The target was a TetR/AcrR family transcriptional regulator from Achromobacter: MTKETRRRDRIFLAAESLFALHGYNGVSIRDISKSADVNSALVQYYFGTKESLYRSIFEQRYRSVTDERLSRIELISPDKDKRAWTHALVQVWVAPSLLLTKKRGGARFIRLLAREYYDPESEQRGIIKEYFDPSARVFIGKLRQVFPQASNSDIAYAYQSMITLLLTLGVSARQAIRLSDGDAAKSLEQRVAYIVDFVAAGVFESLSGSR

The starting design was a 71-residue minibinder: SDKILKELYKELLEKAKKYAKSNSEDAIDNLEDEMYKIEDEYKEKHDIDQEDVDYIFEKVIKYYKKLRKEN

Co-folded model of the target and the binder:
């Protein structure tokens, strides 16, 4: 790894961590440069503005998740067992969070993504719309194939509920651990498997009924 | 495991102490390079979570910076 690449990655990871901890408005270029142990001119050289640096984090992290999601979802064949079909779709959409957690800073990105989803200013930045909505529409299309009579509203809420659970449980299990006296201190793989099972059951039940 | 993560932490702290005394303007870069090499060795030999490793890295770098200011 070159010295230049190492410094760029250090700035990226420092920024990601600070944004995850303090939110977009809580971080300055100066904070990032101090954390990365570089001058602010170098931050601006590699990433430009604070906004462009913030966007580049979402672009780079989301690309690997999206590629995995899209490649796997195309391999899922229709199934008369709608419960199994739904479970398979949810599996390929939720499980890529494990890929992020295996990369340096990936768990920090999941926390950052949760902050962006719930930030009142998110619509003005347009990051979710630009980087996340296109793949979401692919998944929604697959749900519509499974449940052709489900309303657009029900399918959209099912998707949003899935993402909300992923962003919450993917970030922290601390309450579950406290409430179970430590028993819920499972591996991330086990937590993801639980999320997939729970979400798939909820999606199936909510979209297969007479709502 | 906790034992393996404690060993990793202790090893990285020793590197942080070493590089905190360096007069090189590249001290942080050299520390990170060695820390990444050690991380890769531990992950090759052990099944450890990257999230735990990232947390350890953060603590070690914070400690390095504290030592750097004291010098």
């Amino acid at each position: 790894m070159t010295k230049e690449t190492r410094r760029r990655d250090r700035i990226f990871l420092a920024a990601e961590s600070l944004f995850a901890l303090h939110g977009y408005n809580g971080v300055s270029i100066r904070d990032i440069s101090k954390s990365a142990d570089v001058n602010s001119a170098l931050v601006q050289y590699y990433f430009g503005t604070k906004e462009s640096l913030y966007r580049s984090i979402f672009e780079q992290r989301y690309r690997s998740v999206t590629d995995e999601r899209l490649s796997r979802i195309e391999l899922i064949s229709p199934d008369k067992d709608k419960r199994a079909w739904t479970h398979a779709l949810v599996q390929v959409w939720v499980a890529p969070s494990l890929l992020l957690t295996k990369k340096r800073g990936g768990a920090r990105f999941i926390r950052l993504l949760a902050r962006e989803y719930y930030d009142p200013e998110s619509e003005q930045r347009g990051i979710i719309k630009e980087y996340f909505d296109p793949s979401a529409r692919v998944f929604i299309g697959k749900l519509r194939q499974v449940f052709p009579q489900a309303s657009n509203s029900d399918i959209a809420y099912a998707y949003q509920s899935m993402i909300t659970l992923l962003l919450t449980l993917g970030v922290s299990a601390r309450q579950a651990i406290r409430l179970s006296d430590g028993d819920a201190a499972k591996s991330l793989e086990q937590r993801v498997a639980y999320i997939v099972d729970f979400v798939a059951a909820g999606v199936f039940e909510s979209l297969s009924g007479s709502r | 495991s906790d034992k393996i993560l404690k060993e990793l932490y202790k090893e990285l702290l020793e590197k942080a102490k070493k590089y905190a005394k360096s007069n090189s303007e590249d001290a942080i870069d050299n520390l990170e390079d060695e820390m990444y090499k050690i991380e890769d060795e531990y992950k090759e030999k052990h099944d450890i979570d990257q999230e735990d490793v990232d947390y350890i890295f953060e603590k070690v770098i914070k400690y390095y910076k504290k030592l750097r200011k004291e010098n």

The site was strongly basic. Acidic residues in and just before the binder's second helix faced the target's Lys3, Arg6, Arg7 and Arg10. The binder's second and third helices also met the target's Lys102 to Arg108 segment, while a smaller contact reached the target's Ser35 and Asp37. All structures and effects on binding described here were computed, and none was measured.

The first variant was D33E+E39R+E58Q. Binder Asp33, Glu39 and Glu58 had formed salt bridges with the target's Arg6, Arg104 and Arg108, respectively. Predicted binding was greatly reduced, and no reliable complex emerged. Removing two negative charges and adding a positive one probably suited this basic surface poorly, though no single substitution could be blamed.

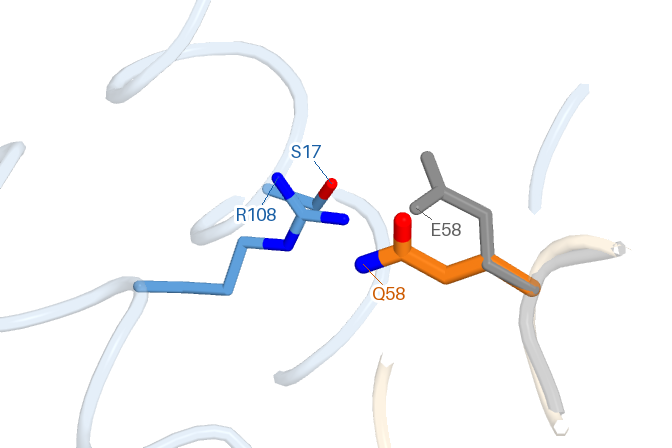
E58Q near target Ser17 and Arg108, overlaid on the earlier pose, with the old side chain gray, the new one orange and target residues blue. Dashes in these pictures mark polar contacts in a single prediction; the text goes by what most predictions agree on, which may be fewer bonds.

The starting design next received I28M+E32D+D54E. Binder Ile28 had rested against the target's Arg10 and Asp37, and Glu32 had touched target Arg6 and paired with Arg10. Binder Asp54 had lain against target Arg104 and hydrogen-bonded to the Gly105 backbone. The calculation disfavored the set and left its placement uncertain. Charge was conserved, so side-chain length or shape may have mattered.

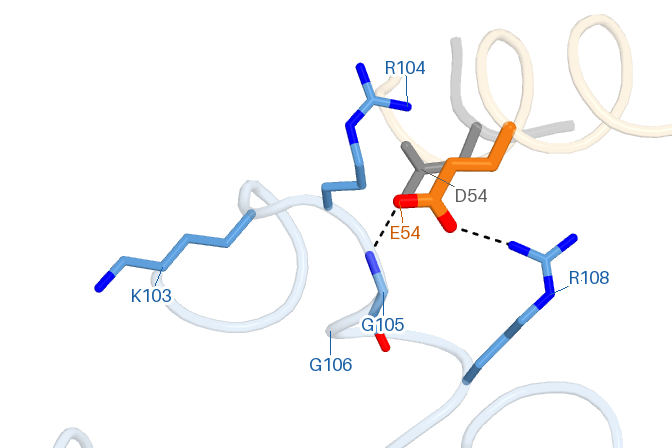
D54E beside target residues Lys103 to Gly106 and Arg108.

Y55N replaced a tyrosine in the binder's third helix that had no consistent contact with the target. It was predicted to be helpful. Asn55 hydrogen-bonded to the target's Arg108, suggesting that a short amide was better placed than the ring to meet the guanidinium group. This variant became the running best.

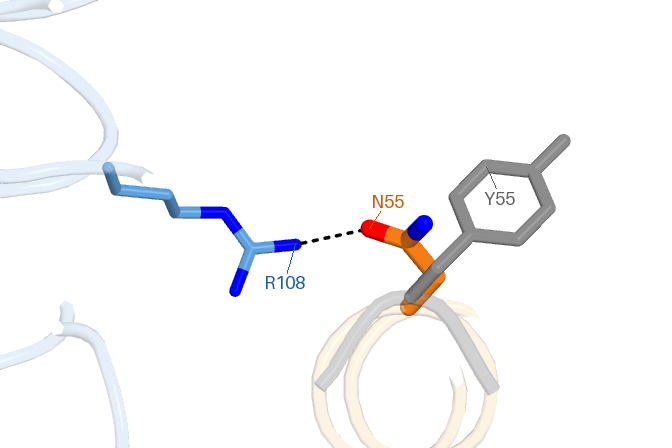
Y55N with target Arg108.

In D29E+D54W+Y64H, the binder lost Asp29, which had touched target Lys3 and formed salt bridges with Arg7 and Arg10. It also lost Asp54, at the target's Arg104 and Gly105, and Tyr64, which had grazed target Asp37. The combination was predicted to be highly damaging, with no dependable binding geometry. A bulky indole replacing a small backbone-binding acid was one plausible cause.

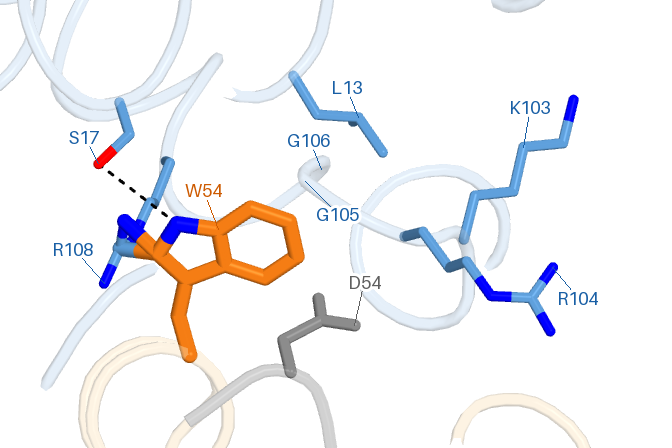
D54W among target Leu13, Ser17, Lys103 to Gly106 and Arg108.

D26N+E32Q+N55R altered three polar contacts: binder Asp26 with target Lys3 and Arg7, binder Glu32 with target Arg6 and Arg10, and binder Asn55 with target Arg108. The calculation strongly disfavored it and could not settle on a complex. Two acids had been neutralized and an arginine introduced near another arginine, so poorer charge complementarity was a likely explanation.

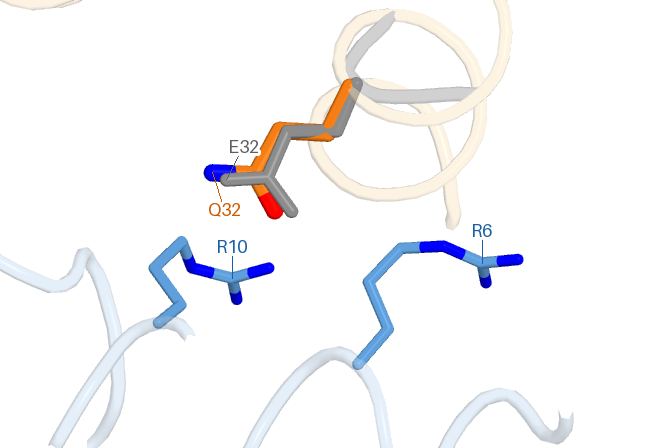
E32Q with target Arg6 and Arg10, superimposed on the earlier pose.

D29S changed only the binder aspartate that bridged the target's Arg7 and Arg10. Predicted binding was reduced. Ser29 touched target Arg6 and hydrogen-bonded to Arg10, but a neutral hydroxyl apparently could not replace a carboxylate shared between two arginines.

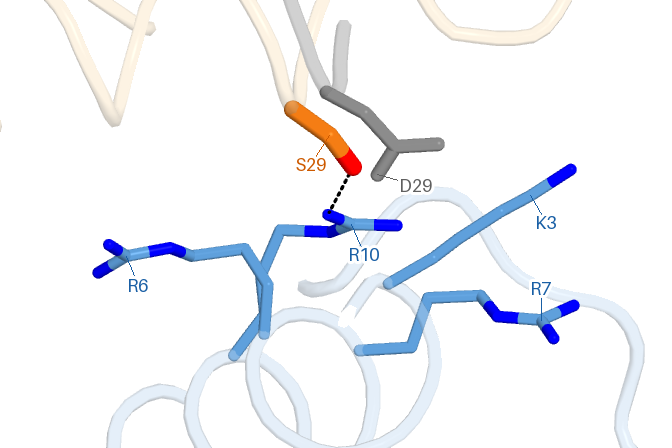
D29S amid target Lys3, Arg6, Arg7 and Arg10.

Near the beginning of the binder's second helix, I28P replaced an isoleucine that lay against target Arg10. The substitution was predicted to be harmful. Pro28 touched target Asp37 instead. Its compact ring probably could not reach the arginine, and it may also have constrained the helix.

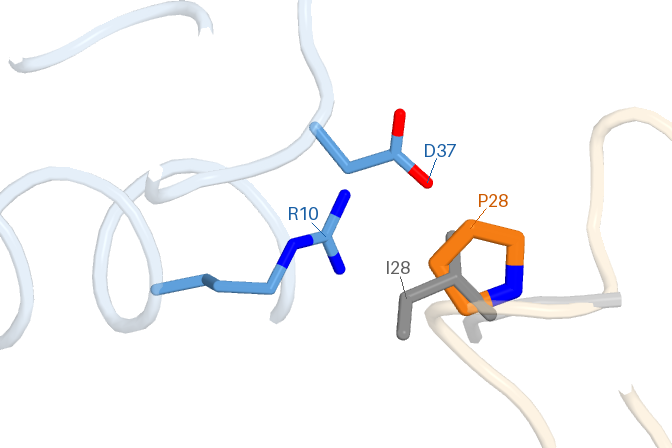
I28P with target Arg10 and Asp37.

D29Y+Y36Q+Q50Y reached both ends of the interface. Binder Asp29 had paired with target Arg7 and Arg10, Tyr36 had leaned on target Arg104, and Gln50 had lain along target Lys102, Lys103 and Arg104. Predicted binding was sharply reduced, and the binder found no convincing position. Losing Asp29 had already been costly by itself, but the other substitutions could have contributed.

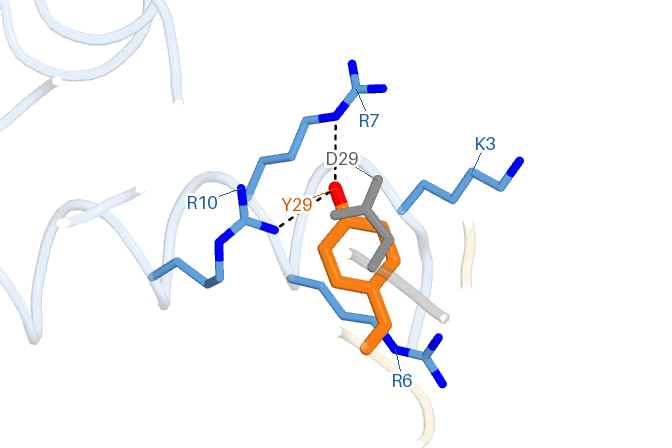
D29Y near target Lys3, Arg6, Arg7 and Arg10.

The next variant was I28L+K65Q+K69R. Binder Ile28 had touched target Arg10, Lys65 had hydrogen-bonded to the backbone of target Lys34 and Ser35, and Lys69 had no lasting partner. Together they were predicted to be advantageous. Leu28 contacted both Arg10 and Asp37 of the target, Gln65 kept the bond to target Ser35, and Arg69 remained unengaged. Better packing or less positive charge at the interface may have helped, although neither was tested alone. All three substitutions entered the running best.

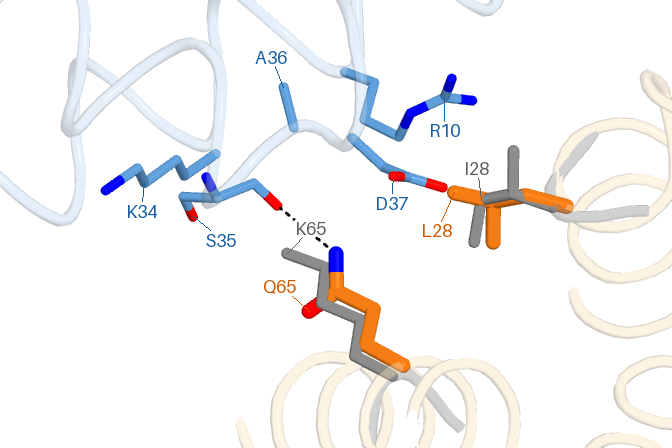
K65Q and I28L near target Arg10 and Lys34 to Asp37.

D49E lengthened an acidic residue in a binder loop that made no regular contact with the target. It was predicted to be tolerated, with essentially no change. Glu49 likewise found no partner, and the running best kept its aspartate.

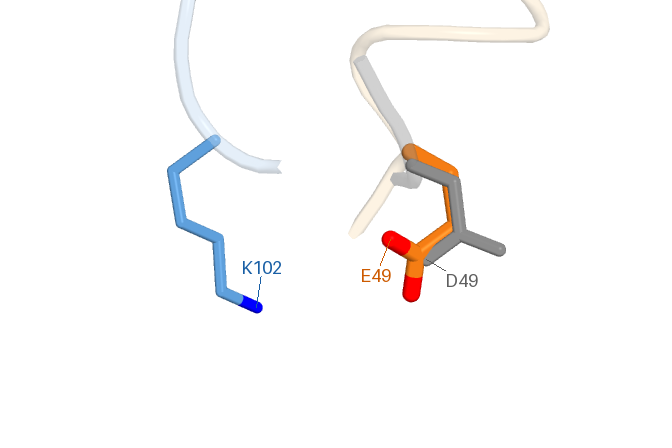
D49E with target Lys102.

With E32V, the binder gave up the glutamate that touched target Arg6 and formed a salt bridge with Arg10. This was disfavored by the calculation. Val32 only brushed the target's Arg10. Elsewhere, binder Asp33 gained packing against target Arg6 and binder Asp40 paired with target Arg104, evidently without compensating. Position 32 seemed to need both charge and reach, consistent with the earlier combinations containing aspartate or glutamine there.

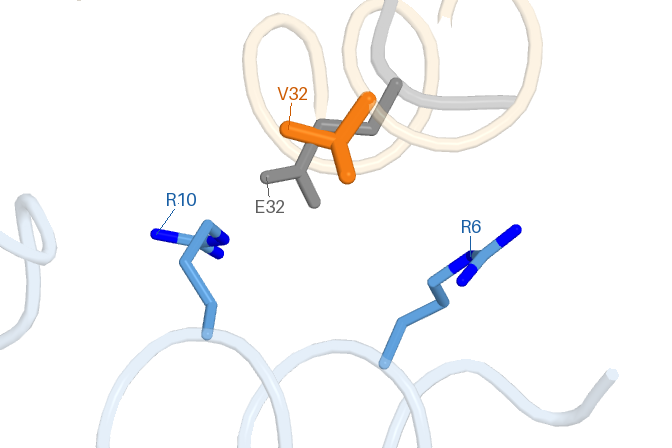
E32V beside target Arg6 and Arg10.

Q50E+E51K+D54P fell within the binder's third helix. Gln50 had contacted target Lys102 to Arg104, Glu51 had touched target Ala107 and paired with Arg111, and Asp54 had engaged target Arg104 and Gly105. The set was predicted to be severely harmful and yielded no trustworthy structure of the complex. Charge reversal opposite an arginine and a proline within a helix were both plausible liabilities.

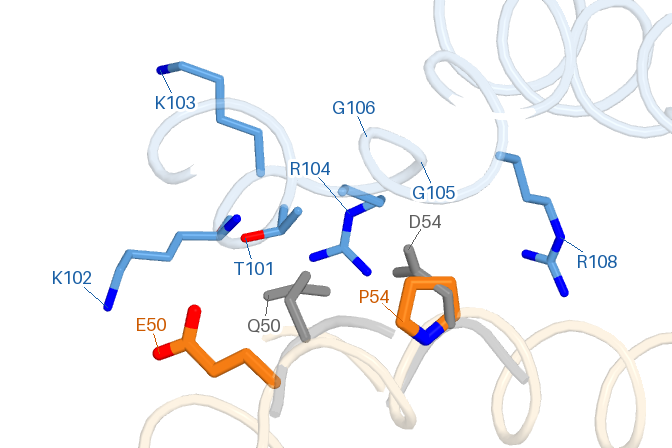
D54P and Q50E near target Thr101 to Gly106 and Arg108, overlaid on the earlier pose.

F57H exchanged a phenylalanine in the same binder helix that had only glanced against target Arg104. Predicted binding was improved. His57 had no persistent target contact. Binder Asp29 gained packing against target Arg6, and binder Asp40 took over from Glu39 in pairing with target Arg104. These shifts did not clearly explain the gain, which may have been indirect. The substitution was carried forward.

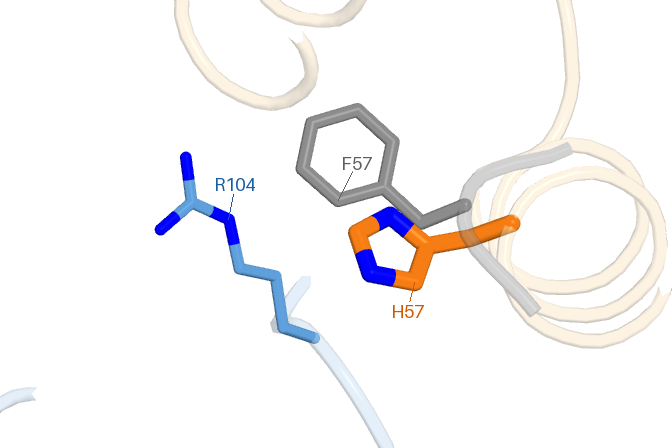
F57H with target Arg104.

E51D shortened the binder acid that touched target Ala107 and paired with Arg111. It was predicted to be harmless, leaving binding about the same. Asp51 preserved both contacts, suggesting that either length could serve. The running best was unchanged.

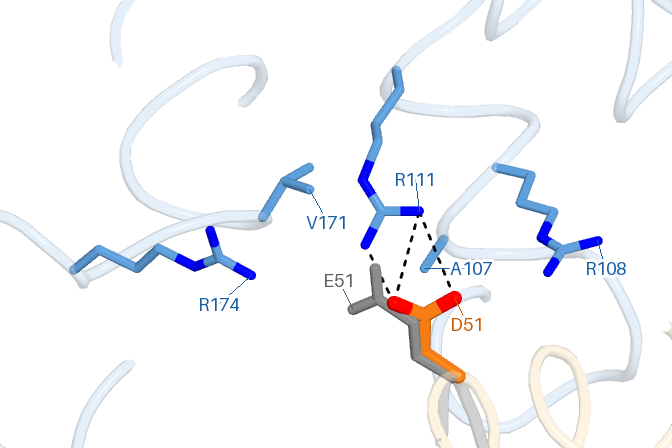
E51D with target Ala107, Arg108, Arg111, Val171 and Arg174.

That substitution returned in E51D+E58W+I61V. Besides Glu51 at the target's Ala107 and Arg111, this replaced binder Glu58, which had paired with target Arg108, and Ile61, which had no stable contact. The calculation favored the variant. Trp58 packed against the target's Arg10, Leu13 and Ala14, Asp51 now bridged both target Arg108 and Arg111, and Val61 skimmed target Ser35. Binder Glu25 also gained a salt bridge to target Lys3 and a backbone hydrogen bond with Arg7, while binder Gln65 bonded to target Asp37.

The indole plausibly covered a nonpolar patch while Asp51 took over the arginine that Glu58 had released. Since E51D alone had been neutral, the gain probably required one or both of the other substitutions, but their shares were unresolved. This became the running best.

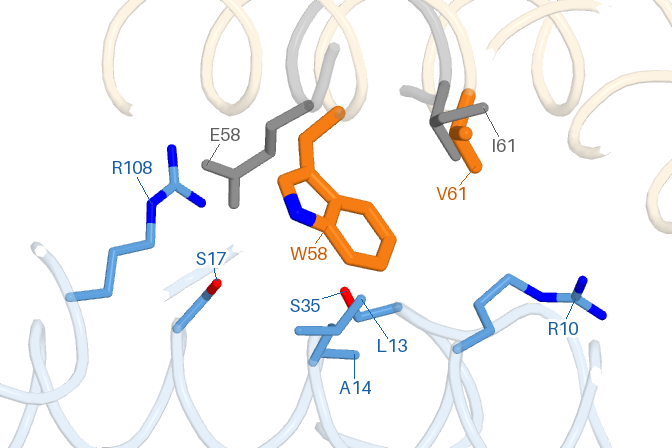
E58W and I61V near target Arg10, Leu13, Ala14, Ser17, Ser35 and Arg108.

Y36W enlarged the binder ring that lay against both Arg6 and Arg104 of the target. It was predicted to be very damaging. Trp36 retained only the Arg104 contact. Binder Glu32 lost its packing on target Arg6, and binder Glu25 and Asp29 each lost a contact with target Arg7, although binder Gln65 regained its bond to the target's Ser35 backbone. The larger ring probably displaced the second helix from the arginine cluster.

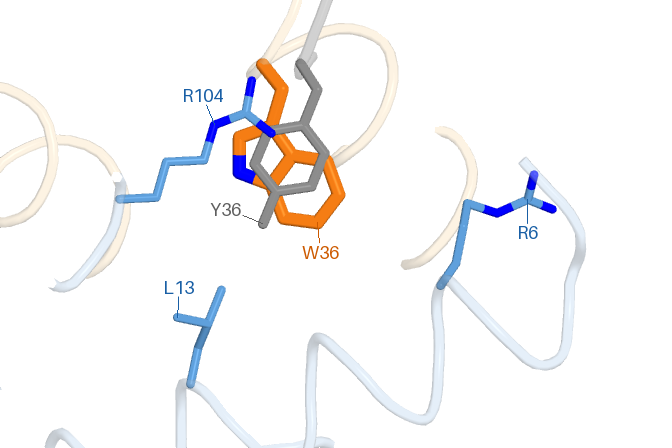
Y36W with target Arg6, Leu13 and Arg104.

The best design overall carried I28L+E51D+Y55N+F57H+E58W+I61V+K65Q+K69R. Its predicted binding was greatly improved over the start, and its interface was modelled with confidence.

Its sequence was: SDKILKELYKELLEKAKKYAKSNSEDALDNLEDEMYKIEDEYKEKHDIDQDDVDNIHWKVVKYYQKLRREN

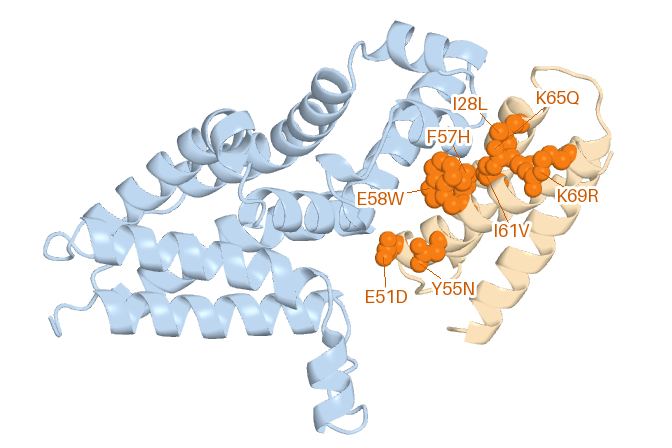
The final complex, with the target pale blue, the binder pale orange and side chains that differ from the start as orange spheres.

The predictions favored a binder that met this basic surface with well-placed acids. Binder Asp29 and Glu32 had the clearest support, and worked alongside Glu25, Asp26 and Asp33 against the target's Lys3, Arg6, Arg7 and Arg10. Binder Asp40, Gln50 and Asp54 held the target loop around Arg104. An acid at binder position 51 and a short amide at 55 suited the target's Arg111 and Arg108.

Around these polar contacts, the calculations favored tyrosine at binder position 36 and, indirectly, histidine at 57. Within combinations, they favored leucine at 28, glutamine at 65 and tryptophan at 58 over the target's Leu13 and Ala14. They argued against neutralizing binder positions 29 or 32, placing proline at 28, or enlarging 36 to tryptophan. Replacing Asp54 and adding positive charge opposite the target's arginines also looked unfavorable, though that evidence came only from combined substitutions.